# Shaping a minibinder for a bacterial CarD-like domain

A histidine, just beyond a short proline-glycine loop, marks the binding site on this bacterial CarD-like/TRCF RNAP-interacting domain-containing protein. The site also takes in an exposed strand edge and a short helix.

Target sequence: MFSLFEKVVYPGHGVAQISGIVEKNVAGKTTQFFELKFLNRDMTILIPIDNLISVGIRKLSSDHNINKILKMLAEPVKQTVPELTTSNWNKRNKRYKSELIKGDLNEICKIYKDLLYIAQHKELSFGEKNLLQQTEAIMAQEISIVKGINEQQAIAHLRSLCDNNNNHPCLM

Starting binder, 65 residues: SEIKVIIEDPDGFKITVIIRKDDDGRPIIIPLLENVANVDAVYEVKAIDKDGEIYEFEIVVKKQN

Predicted starting complex, target first:
């Protein structure tokens, strides 16, 4: 279901473009590969076409879906449970890493909001700071490409949406 | 030349990762998955070539239904 020159997301590596199809003999079998060229890195991945779903490659989000993500960022945190600030952070951190790996932008957005909420109440651990920056970078890259803006503009927009939440009682 | 990394997951499948460079010296990464994954997993790959260049990347594997 993927086409040449389509932009796709490779979880953990960001947005790539399908730049070609390459055939190679692998263990005596001719295998077709998509050539994926990453937009923000000088790196190419050749992935067997049959393995795309297995490695979690997905299509670039639609403009509509990005608008939903931006709306979700602007909404107040609806969790009323203090567990985000006081409970099993080891279990929570493990869940966040698992969701980050799956590459679902909706779940990544929820993690970003959770970490910002926690940061209002305590200093984030080194691992939590890294997760915050990773979630921000993932969202910013995809948003920037879908919206046709540079990545710094996307980051500024994300932070502006969350700062407005911090200035409103919705995050409390 | 190329680097070949083999990762065998005791829970279900094998990944062979081939790392080489194009003519401009840019990395080309070729992850070959053998068998269907039974669980969601992440494999961190770290390799060093003969010139001391370090390759670090993650391979995400999603459970097949």
């Amino acid at each position: 279901m993927f086409s040449l020159f389509e932009k796709v997301v490779y979880p953990g590596h960001g947005v790539a473009q399908i730049s070609g199809i390459v055939e190679k003999n692998v263990a005596g079998k001719t295998t077709q590969f998509f050539e994926l060229k990453f937009l923000n890195r000088d790196m190419t991945i050749l992935i067997p076409i049959d393995n795309l779903i297995s490695v979690g490659i997905r299509k670039l989000s639609s403009d509509h879906n990005i608008n939903k993500i931006l709306k979700m960022l602007a909404e107040p945190v609806k969790q009323t449970v203090p567990e985000l600030t006081t409970s099993n952070w080891n279990k929570r951190n493990k869940r966040y890493k698992s969701e980050l790996i799956k590459g679902d932008l909706n779940e990544i957005c929820k993690i970003y909001k959770d970490l910002l909420y926690i940061a209002q109440h305590k200093e984030l651990s080194f691992g939590e700071k890294n997760l915050l920056q990773q979630t921000e970078a993932i969202m910013a890259q995809e948003i920037s490409i879908v919206k046709g803006i540079n990545e710094q503009q996307a980051i500024a927009h994300l932070r502006s949406l969350c700062d407005n939440n911090n200035n409103h009682p919705c995050l409390m | 030349s190329e680097i070949k990394v083999i990762i065998e997951d005791p829970d279900g499948f094998k990944i062979t990762v081939i790392i080489r460079k194009d003519d401009d010296g840019r990395p080309i990464i070729i992850p070959l998955l053998e068998n269907v994954a039974n669980v969601d997993a992440v494999y961190e790959v770290k390799a060093i070539d003969k010139d001391g260049e370090i390759y670090e990347f993650e391979i995400v594997v999603k459970k097949q239904n």

All structures here are computed, as is every rise or fall in binding, and none has been checked by experiment.

In the starting model, the binder's third strand pairs with the backbone of target Thr44 and Leu46. Its fifth strand runs past target His13 and Pro11, and its tail reaches target Ser54. Each mutant is made from the running best, initially the starting binder, and compared with it.

## Arg26His, Leu33Glu and Val61Ser

What do these three swaps do together? They bring a large predicted loss. In the starting binder, Arg26 forms a salt bridge with target Asp42, Leu33 rests on target Val55, and Val61 only grazes target Ser54. The mutant cannot be placed reliably. A charge beside nonpolar Val55 is one plausible cause, and a weakened salt bridge is another.

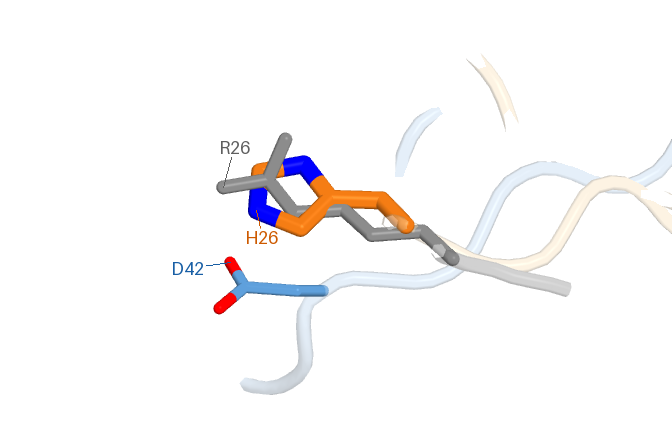
Arg26His beside target Asp42, with the old side chain gray, the new one orange and the target blue. Each close-up shows one of several predicted models, with close polar atoms joined by dashes; only those that persist from model to model count as bonds in the text.

## Glu58Gln

Does the charge at binder position 58 matter? Glu58Gln is predicted to be harmless but no improvement, and is not kept. Both residues hydrogen-bond to target His13 through their backbone, which may explain why an amide serves as well as an acid. Binder Pro31 also gains a contact with target Ile47, to no evident benefit.

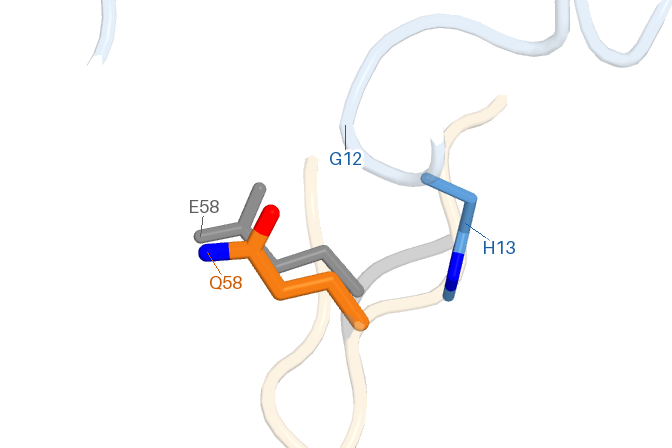
Glu58Gln with target Gly12 and His13.

## Leu32Arg

How does arginine fare at binder position 32? Predicted affinity is far lower. The leucine lies against target Phe33 and Pro48, whereas the mutant has no dependable bound structure. A long, charged side chain probably sits poorly against these nonpolar rings.

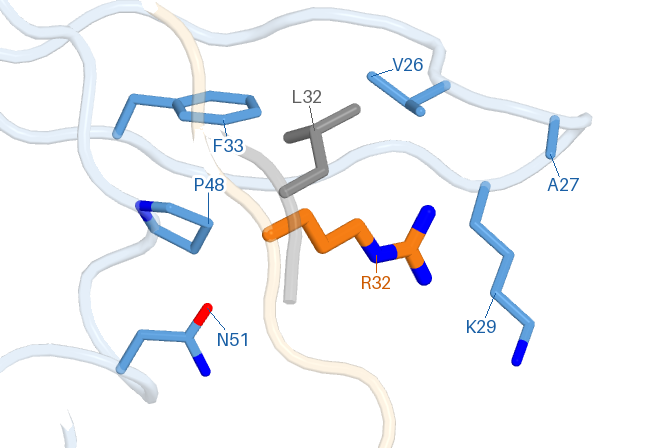
Leu32Arg among target residues including Val26, Phe33 and Pro48.

## Pro27Leu, Ile30Ser and Val61Tyr

What follows from changing binder positions 27, 30 and 61? The mutant ranks far worse. Pro27 makes a backbone hydrogen bond with target Thr44, Ile30 covers target Phe33 and Leu46, and Val61 is peripheral. The new contacts are uncertain. Serine may be too small and polar to replace isoleucine, though the other swaps could share the blame.

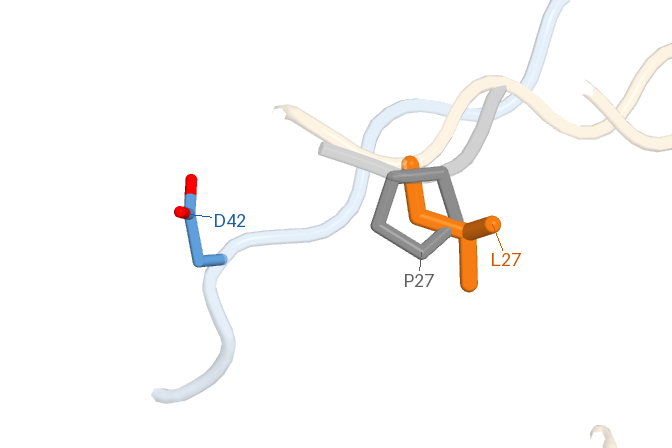
Pro27Leu near target Asp42.

## Phe57Gln, Val60Phe and Gln64Phe

What if the binder gives up one aromatic ring and adds two elsewhere? The result is far inferior by the score. Originally, Phe57 leans on target His13, Val60 fits against target Pro11 and Ile101, and Gln64 hydrogen-bonds to target Ser54. No convincing complex emerges for the mutant. Crowding at position 60 is possible, but this combination does not isolate it.

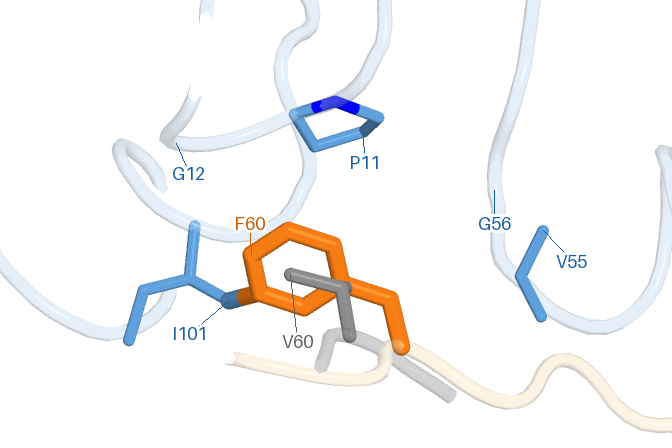
Val60Phe with target residues including Pro11, Val55 and Ile101.

## Leu33Gln

Can glutamine stand in for binder Leu33? This swap is predicted to be very harmful. Leucine touches target Val55, and with glutamine the binder's placement becomes unclear. Since nothing else changes, the result suggests that this spot needs a hydrophobic partner and that even an uncharged polar group is costly.

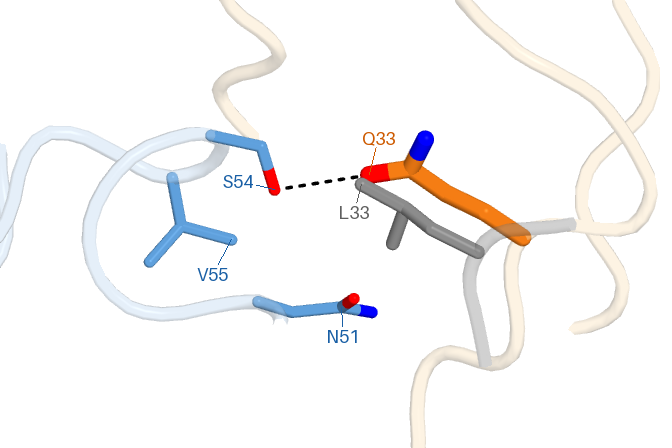
Leu33Gln facing target Asn51, Ser54 and Val55.

## Ile28Lys, Ile29Leu and Leu32Val

How does the binder's third strand take these swaps? The predicted loss is large. Ile28 meets target Leu46, and Leu32 meets target Phe33 and Pro48. Ile29 touches target Met43 while its backbone pairs with target Thr44 and Leu46. Without a reliable model of the mutant complex, the added charge cannot be separated from the altered hydrophobic shapes as a cause.

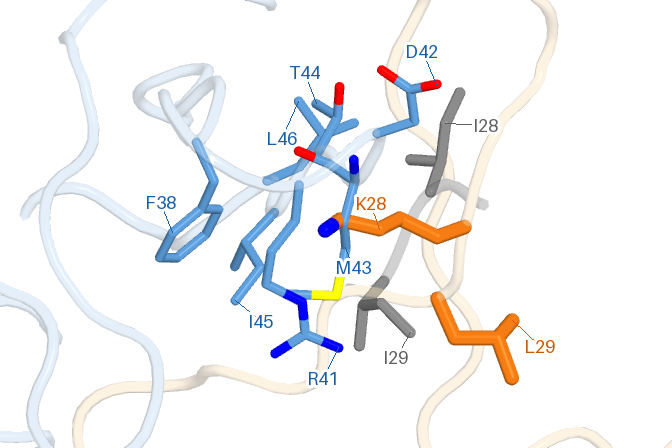
Ile29Leu and Ile28Lys, laid onto the earlier pose, near target Met43, Thr44, Ile45 and Leu46.

## Arg26Gln, Leu33Glu and Glu58Arg

What does redistributing the binder's charges do? Predicted affinity is much lower. The swaps affect Arg26's salt bridge to target Asp42, Leu33's contact with target Val55, and the residue whose backbone bonds to target His13. How the mutant would sit is unresolved. Given the Leu33Gln result, glutamate at position 33 is a reasonable suspect.

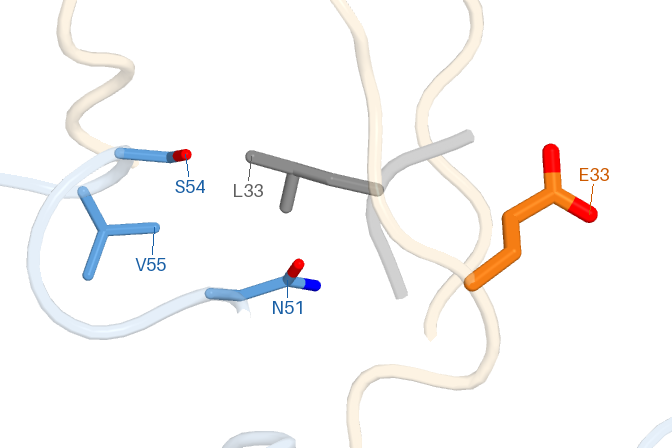
Leu33Glu, laid onto the earlier pose, with target Asn51, Ser54 and Val55.

## Phe57Arg, Ile59Asn and Lys62Ala

How do the binder's fifth strand and tail respond to this set? It ranks far worse. Phe57 contacts target His13, and Ile59 just brushes target Tyr10. Lys62 hydrogen-bonds to the backbones of target Ser54 and Lys102 and lies against Gly56 and Lys102. The mutant finds no trustworthy position, perhaps because it gives up both the ring and the lysine's reach.

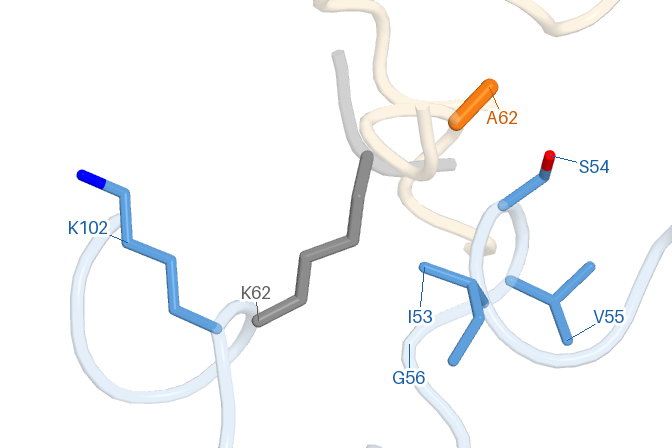
Lys62Ala, laid onto the earlier pose, near target Ser54, Gly56 and Lys102.

## Ile30Leu

Does it matter where binder residue 30 branches? Ile30Leu gives a large predicted loss. Isoleucine sits on target Phe33 and Leu46, while the leucine mutant cannot be positioned with confidence. The two are alike in size and hydrophobicity, so shape is the likely issue. Isoleucine branches at the beta carbon, next to the backbone, a feature that favors strands.

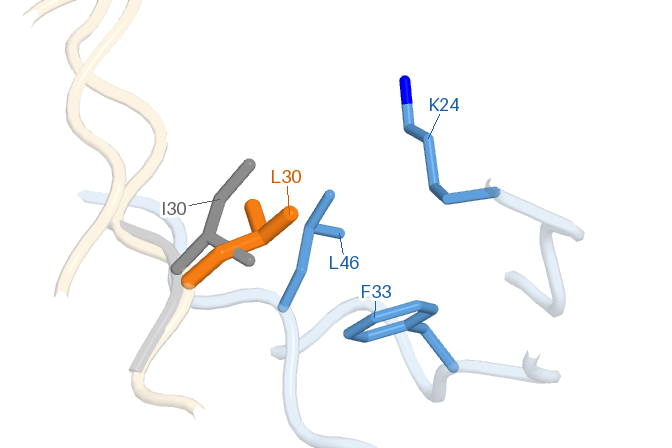
Ile30Leu with target Lys24, Phe33 and Leu46.

## Glu58Thr

What does threonine do at binder position 58? It brings a predicted gain, and this mutant becomes the running best. The backbone bond to target His13 persists, and threonine adds a contact with target Ile101, although binder Lys62 lets go of target Lys102. Because glutamine makes little difference here, the new packing or threonine's preference for strands is a likelier explanation than charge removal.

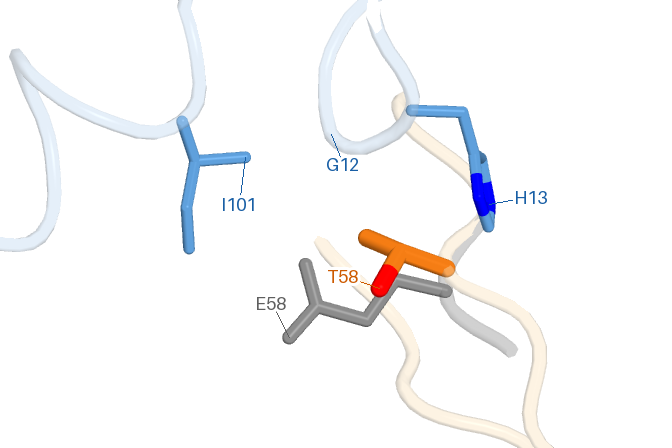
Glu58Thr with target Gly12, His13 and Ile101.

## Leu32Gln

How does glutamine compare with binder Leu32? It is inferior by the score and is set aside. Glutamine still touches target Phe33 and Pro48. Binder Ile29 even gains contact with target Ile45, as does binder Leu33 with target Asn51, so the contacts alone do not explain the result. Partly burying a polar amide may carry a cost.

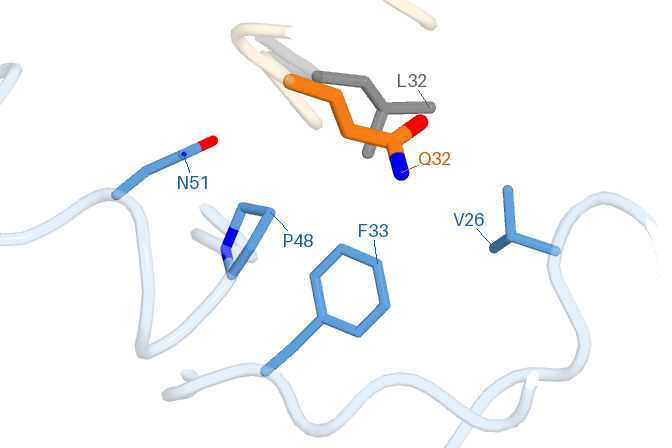
Leu32Gln with target Val26, Phe33, Pro48 and Asn51.

## Lys62Pro

What happens with a proline in the binder's tail? Predicted affinity is far lower. Lys62 shares a backbone hydrogen bond with target Ser54 and rests against Ser54 and Gly56, but the mutant's arrangement is uncertain. Proline has no backbone amide hydrogen and restricts the chain's angles, either of which could upset that pairing.

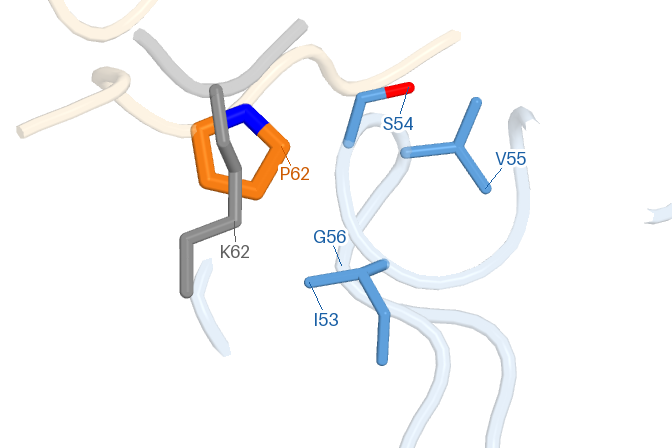
Lys62Pro beside target Ile53, Ser54, Val55 and Gly56.

## Pro31Leu, Leu33Phe and Thr58Leu

What comes of three larger, nonpolar side chains? The mutant ranks far better and takes over as the running best.

Binder Pro31 touches target Ile45. Leucine keeps that contact, reaches target Ile47 and forms a backbone hydrogen bond with target Leu46, plausibly using the amide hydrogen that proline lacks. Binder Phe33 spreads across target Pro48, Asn51 and Val55, where leucine meets only Val55. Binder Leu58 keeps the bond to target His13 but loses threonine's contact with Ile101.

Elsewhere, binder Ile29 gains target Ile45, binder Leu32 trades target Pro48 for Val26, and binder Gln64 loses its hydrogen bond to target Ser54. Extended strand pairing and broader packing probably outweigh the losses, though no single swap can be credited.

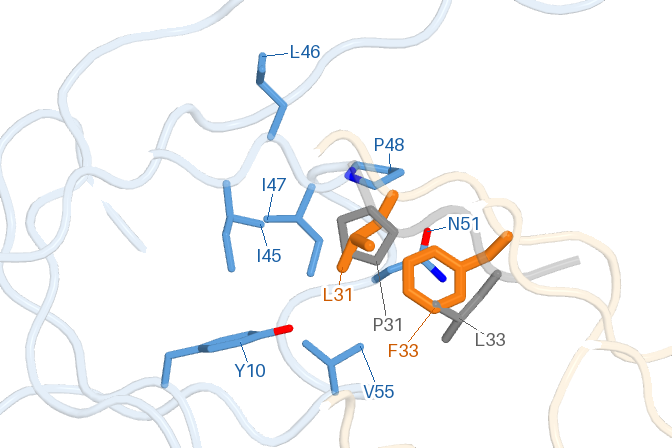
Pro31Leu and Leu33Phe with target residues including Ile45, Leu46, Ile47, Pro48, Asn51 and Val55.

## Phe57Gln, Leu58Arg and Lys62Leu

What if the binder's fifth strand becomes more polar and its tail less so? This is predicted to be harmful. Gln57 replaces ring packing against target His13 with a hydrogen bond, and Arg58 retains the backbone bond to that histidine. Leu62 keeps its backbone bond to target Ser54 but no longer nestles against Ser54 and Gly56. Lost packing may be responsible, even though binder Val60 picks up target Ile101.

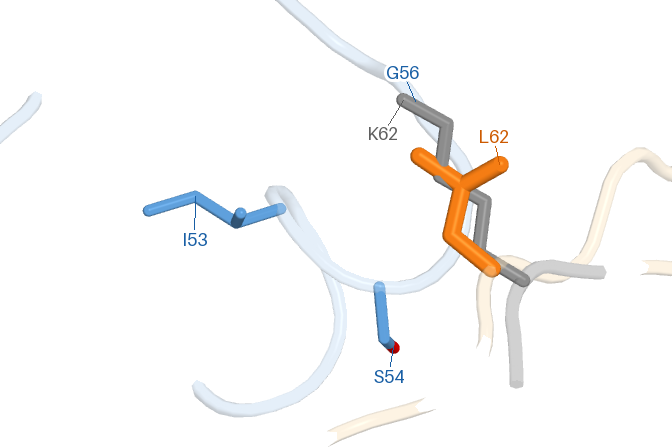
Lys62Leu with target Ile53, Ser54 and Gly56.

## Asp11Asn

Does neutralizing an acid in a binder loop change anything? Predicted affinity is about the same, and the running best keeps Asp11. Neither residue makes a lasting contact with the target, which fits the lack of effect.

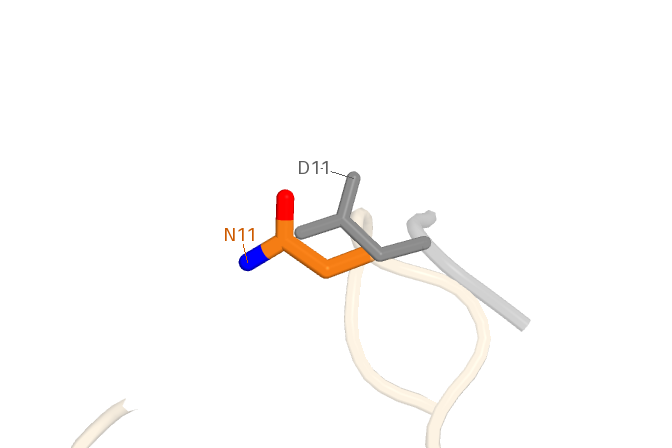
Asp11Asn, with no target residue close enough to be drawn.

## Ile30Thr, Leu32Gln and Val60Pro

How do two polar residues and a proline fare together? The mutant is superior by the score, and all three swaps enter the running best.

Binder Ile30 at this stage touches only target Leu46, whereas threonine also meets target Lys24 and Phe33. Unlike the serine and leucine tried earlier, it preserves beta branching. Binder Gln32 keeps leucine's contacts with target Val26 and Phe33. Binder Pro60 adds target Tyr10 and Val55 to valine's contact with Pro11. Nearby, binder Leu58 gains a backbone hydrogen bond to target Tyr10 and settles against Gly12 and His13, while binder Lys62 loses its packing against target Ser54.

Proline may seat the fifth strand more snugly. Leu32Gln alone ranks worse in an earlier background, so its companions may be offsetting a cost.

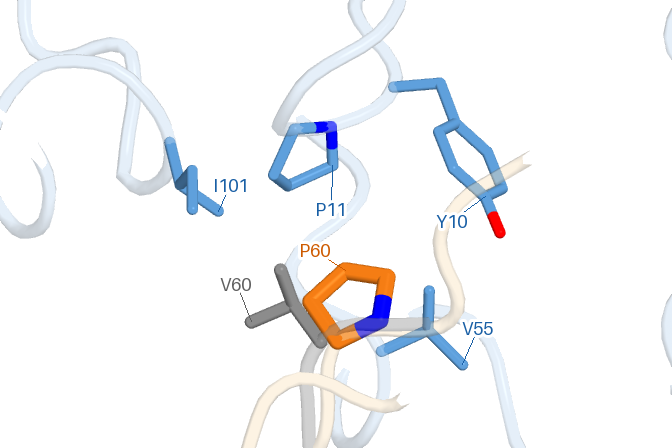
Val60Pro with target Tyr10, Pro11, Val55 and Ile101.

## Phe33His

Can one ring replace another at binder position 33? Phe33His brings a predicted loss. Phenylalanine spans target Pro48, Asn51 and Val55, but histidine retains only Asn51. The smaller, more polar ring seems unable to cover the nonpolar part of this patch, in keeping with the glutamine result at this position.

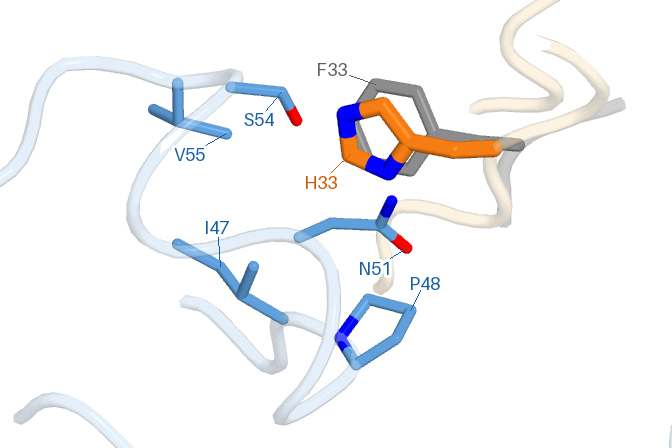
Binder swap Phe33His with target residues including Pro48, Asn51 and Val55.

## Arg26His, Phe33Leu and Phe57Glu

What is the effect of replacing an arginine and two phenylalanines in the binder? Predicted affinity is far lower, so the running best stands. His26 still touches target Asp42, but Leu33 holds only target Val55, giving up Pro48 and Asn51. Glu57 exchanges packing against target His13 for a hydrogen bond to it and a salt bridge with target Arg41. Backbone bonds from binder Glu56 to target Arg41 and from binder Leu58 to target Tyr10 also disappear. The new polar contacts apparently cannot make up for these losses.

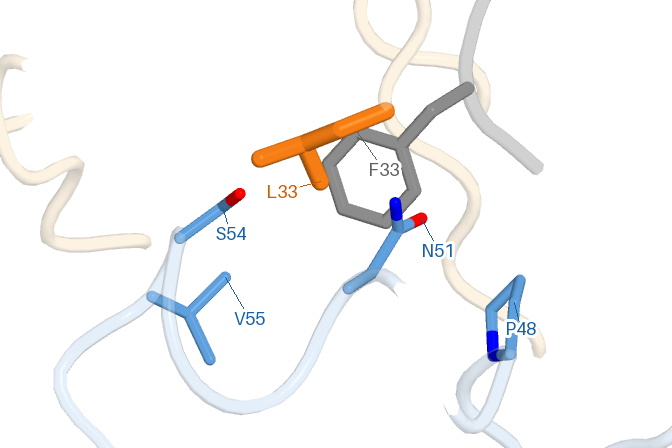
Binder swap Phe33Leu with target Pro48, Asn51, Ser54 and Val55.

## The resulting design

The overall best is the Ile30Thr, Leu32Gln and Val60Pro mutant, which also inherits Pro31Leu, Leu33Phe and, by way of threonine, Glu58Leu. It ranks far better than the starting binder, and its interface is predicted with confidence.

Final sequence: SEIKVIIEDPDGFKITVIIRKDDDGRPIITLQFENVANVDAVYEVKAIDKDGEIYEFLIPVKKQN

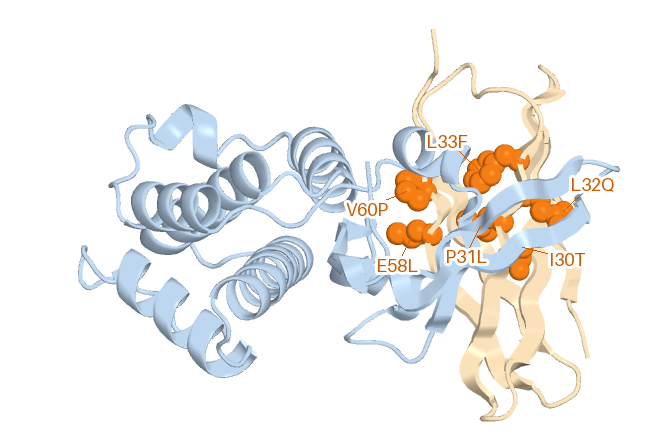
The whole final complex, with the target pale blue, the binder pale orange and side chains that differ from the start as orange spheres.

## What this target wants from a binder

The predictions favor a binder strand that pairs with target Thr44 and Leu46 through positions 27, 29 and 31, with hydrophobic side chains at 28, 29 and 31 covering target Met43, Ile45, Leu46 and Ile47. Binder position 30 does best with a beta-branched residue, isoleucine or threonine. Position 33 favors a large nonpolar ring over target Pro48, Asn51 and Val55. Position 32 accepts leucine, or glutamine in the final combination.

Along the binder's fifth strand, the favored set is phenylalanine at 57 against target His13, leucine at 58 with its backbone bonded to target Tyr10 and His13, and proline at 60 against target Tyr10, Pro11 and Val55. Binder Lys62 then pairs with target Ser54. Several of these preferences come from combined swaps and remain tentative.

The single swaps give the clearest warnings: the predictions disfavor polar residues at binder position 33, arginine at 32, leucine at 30 and proline at 62.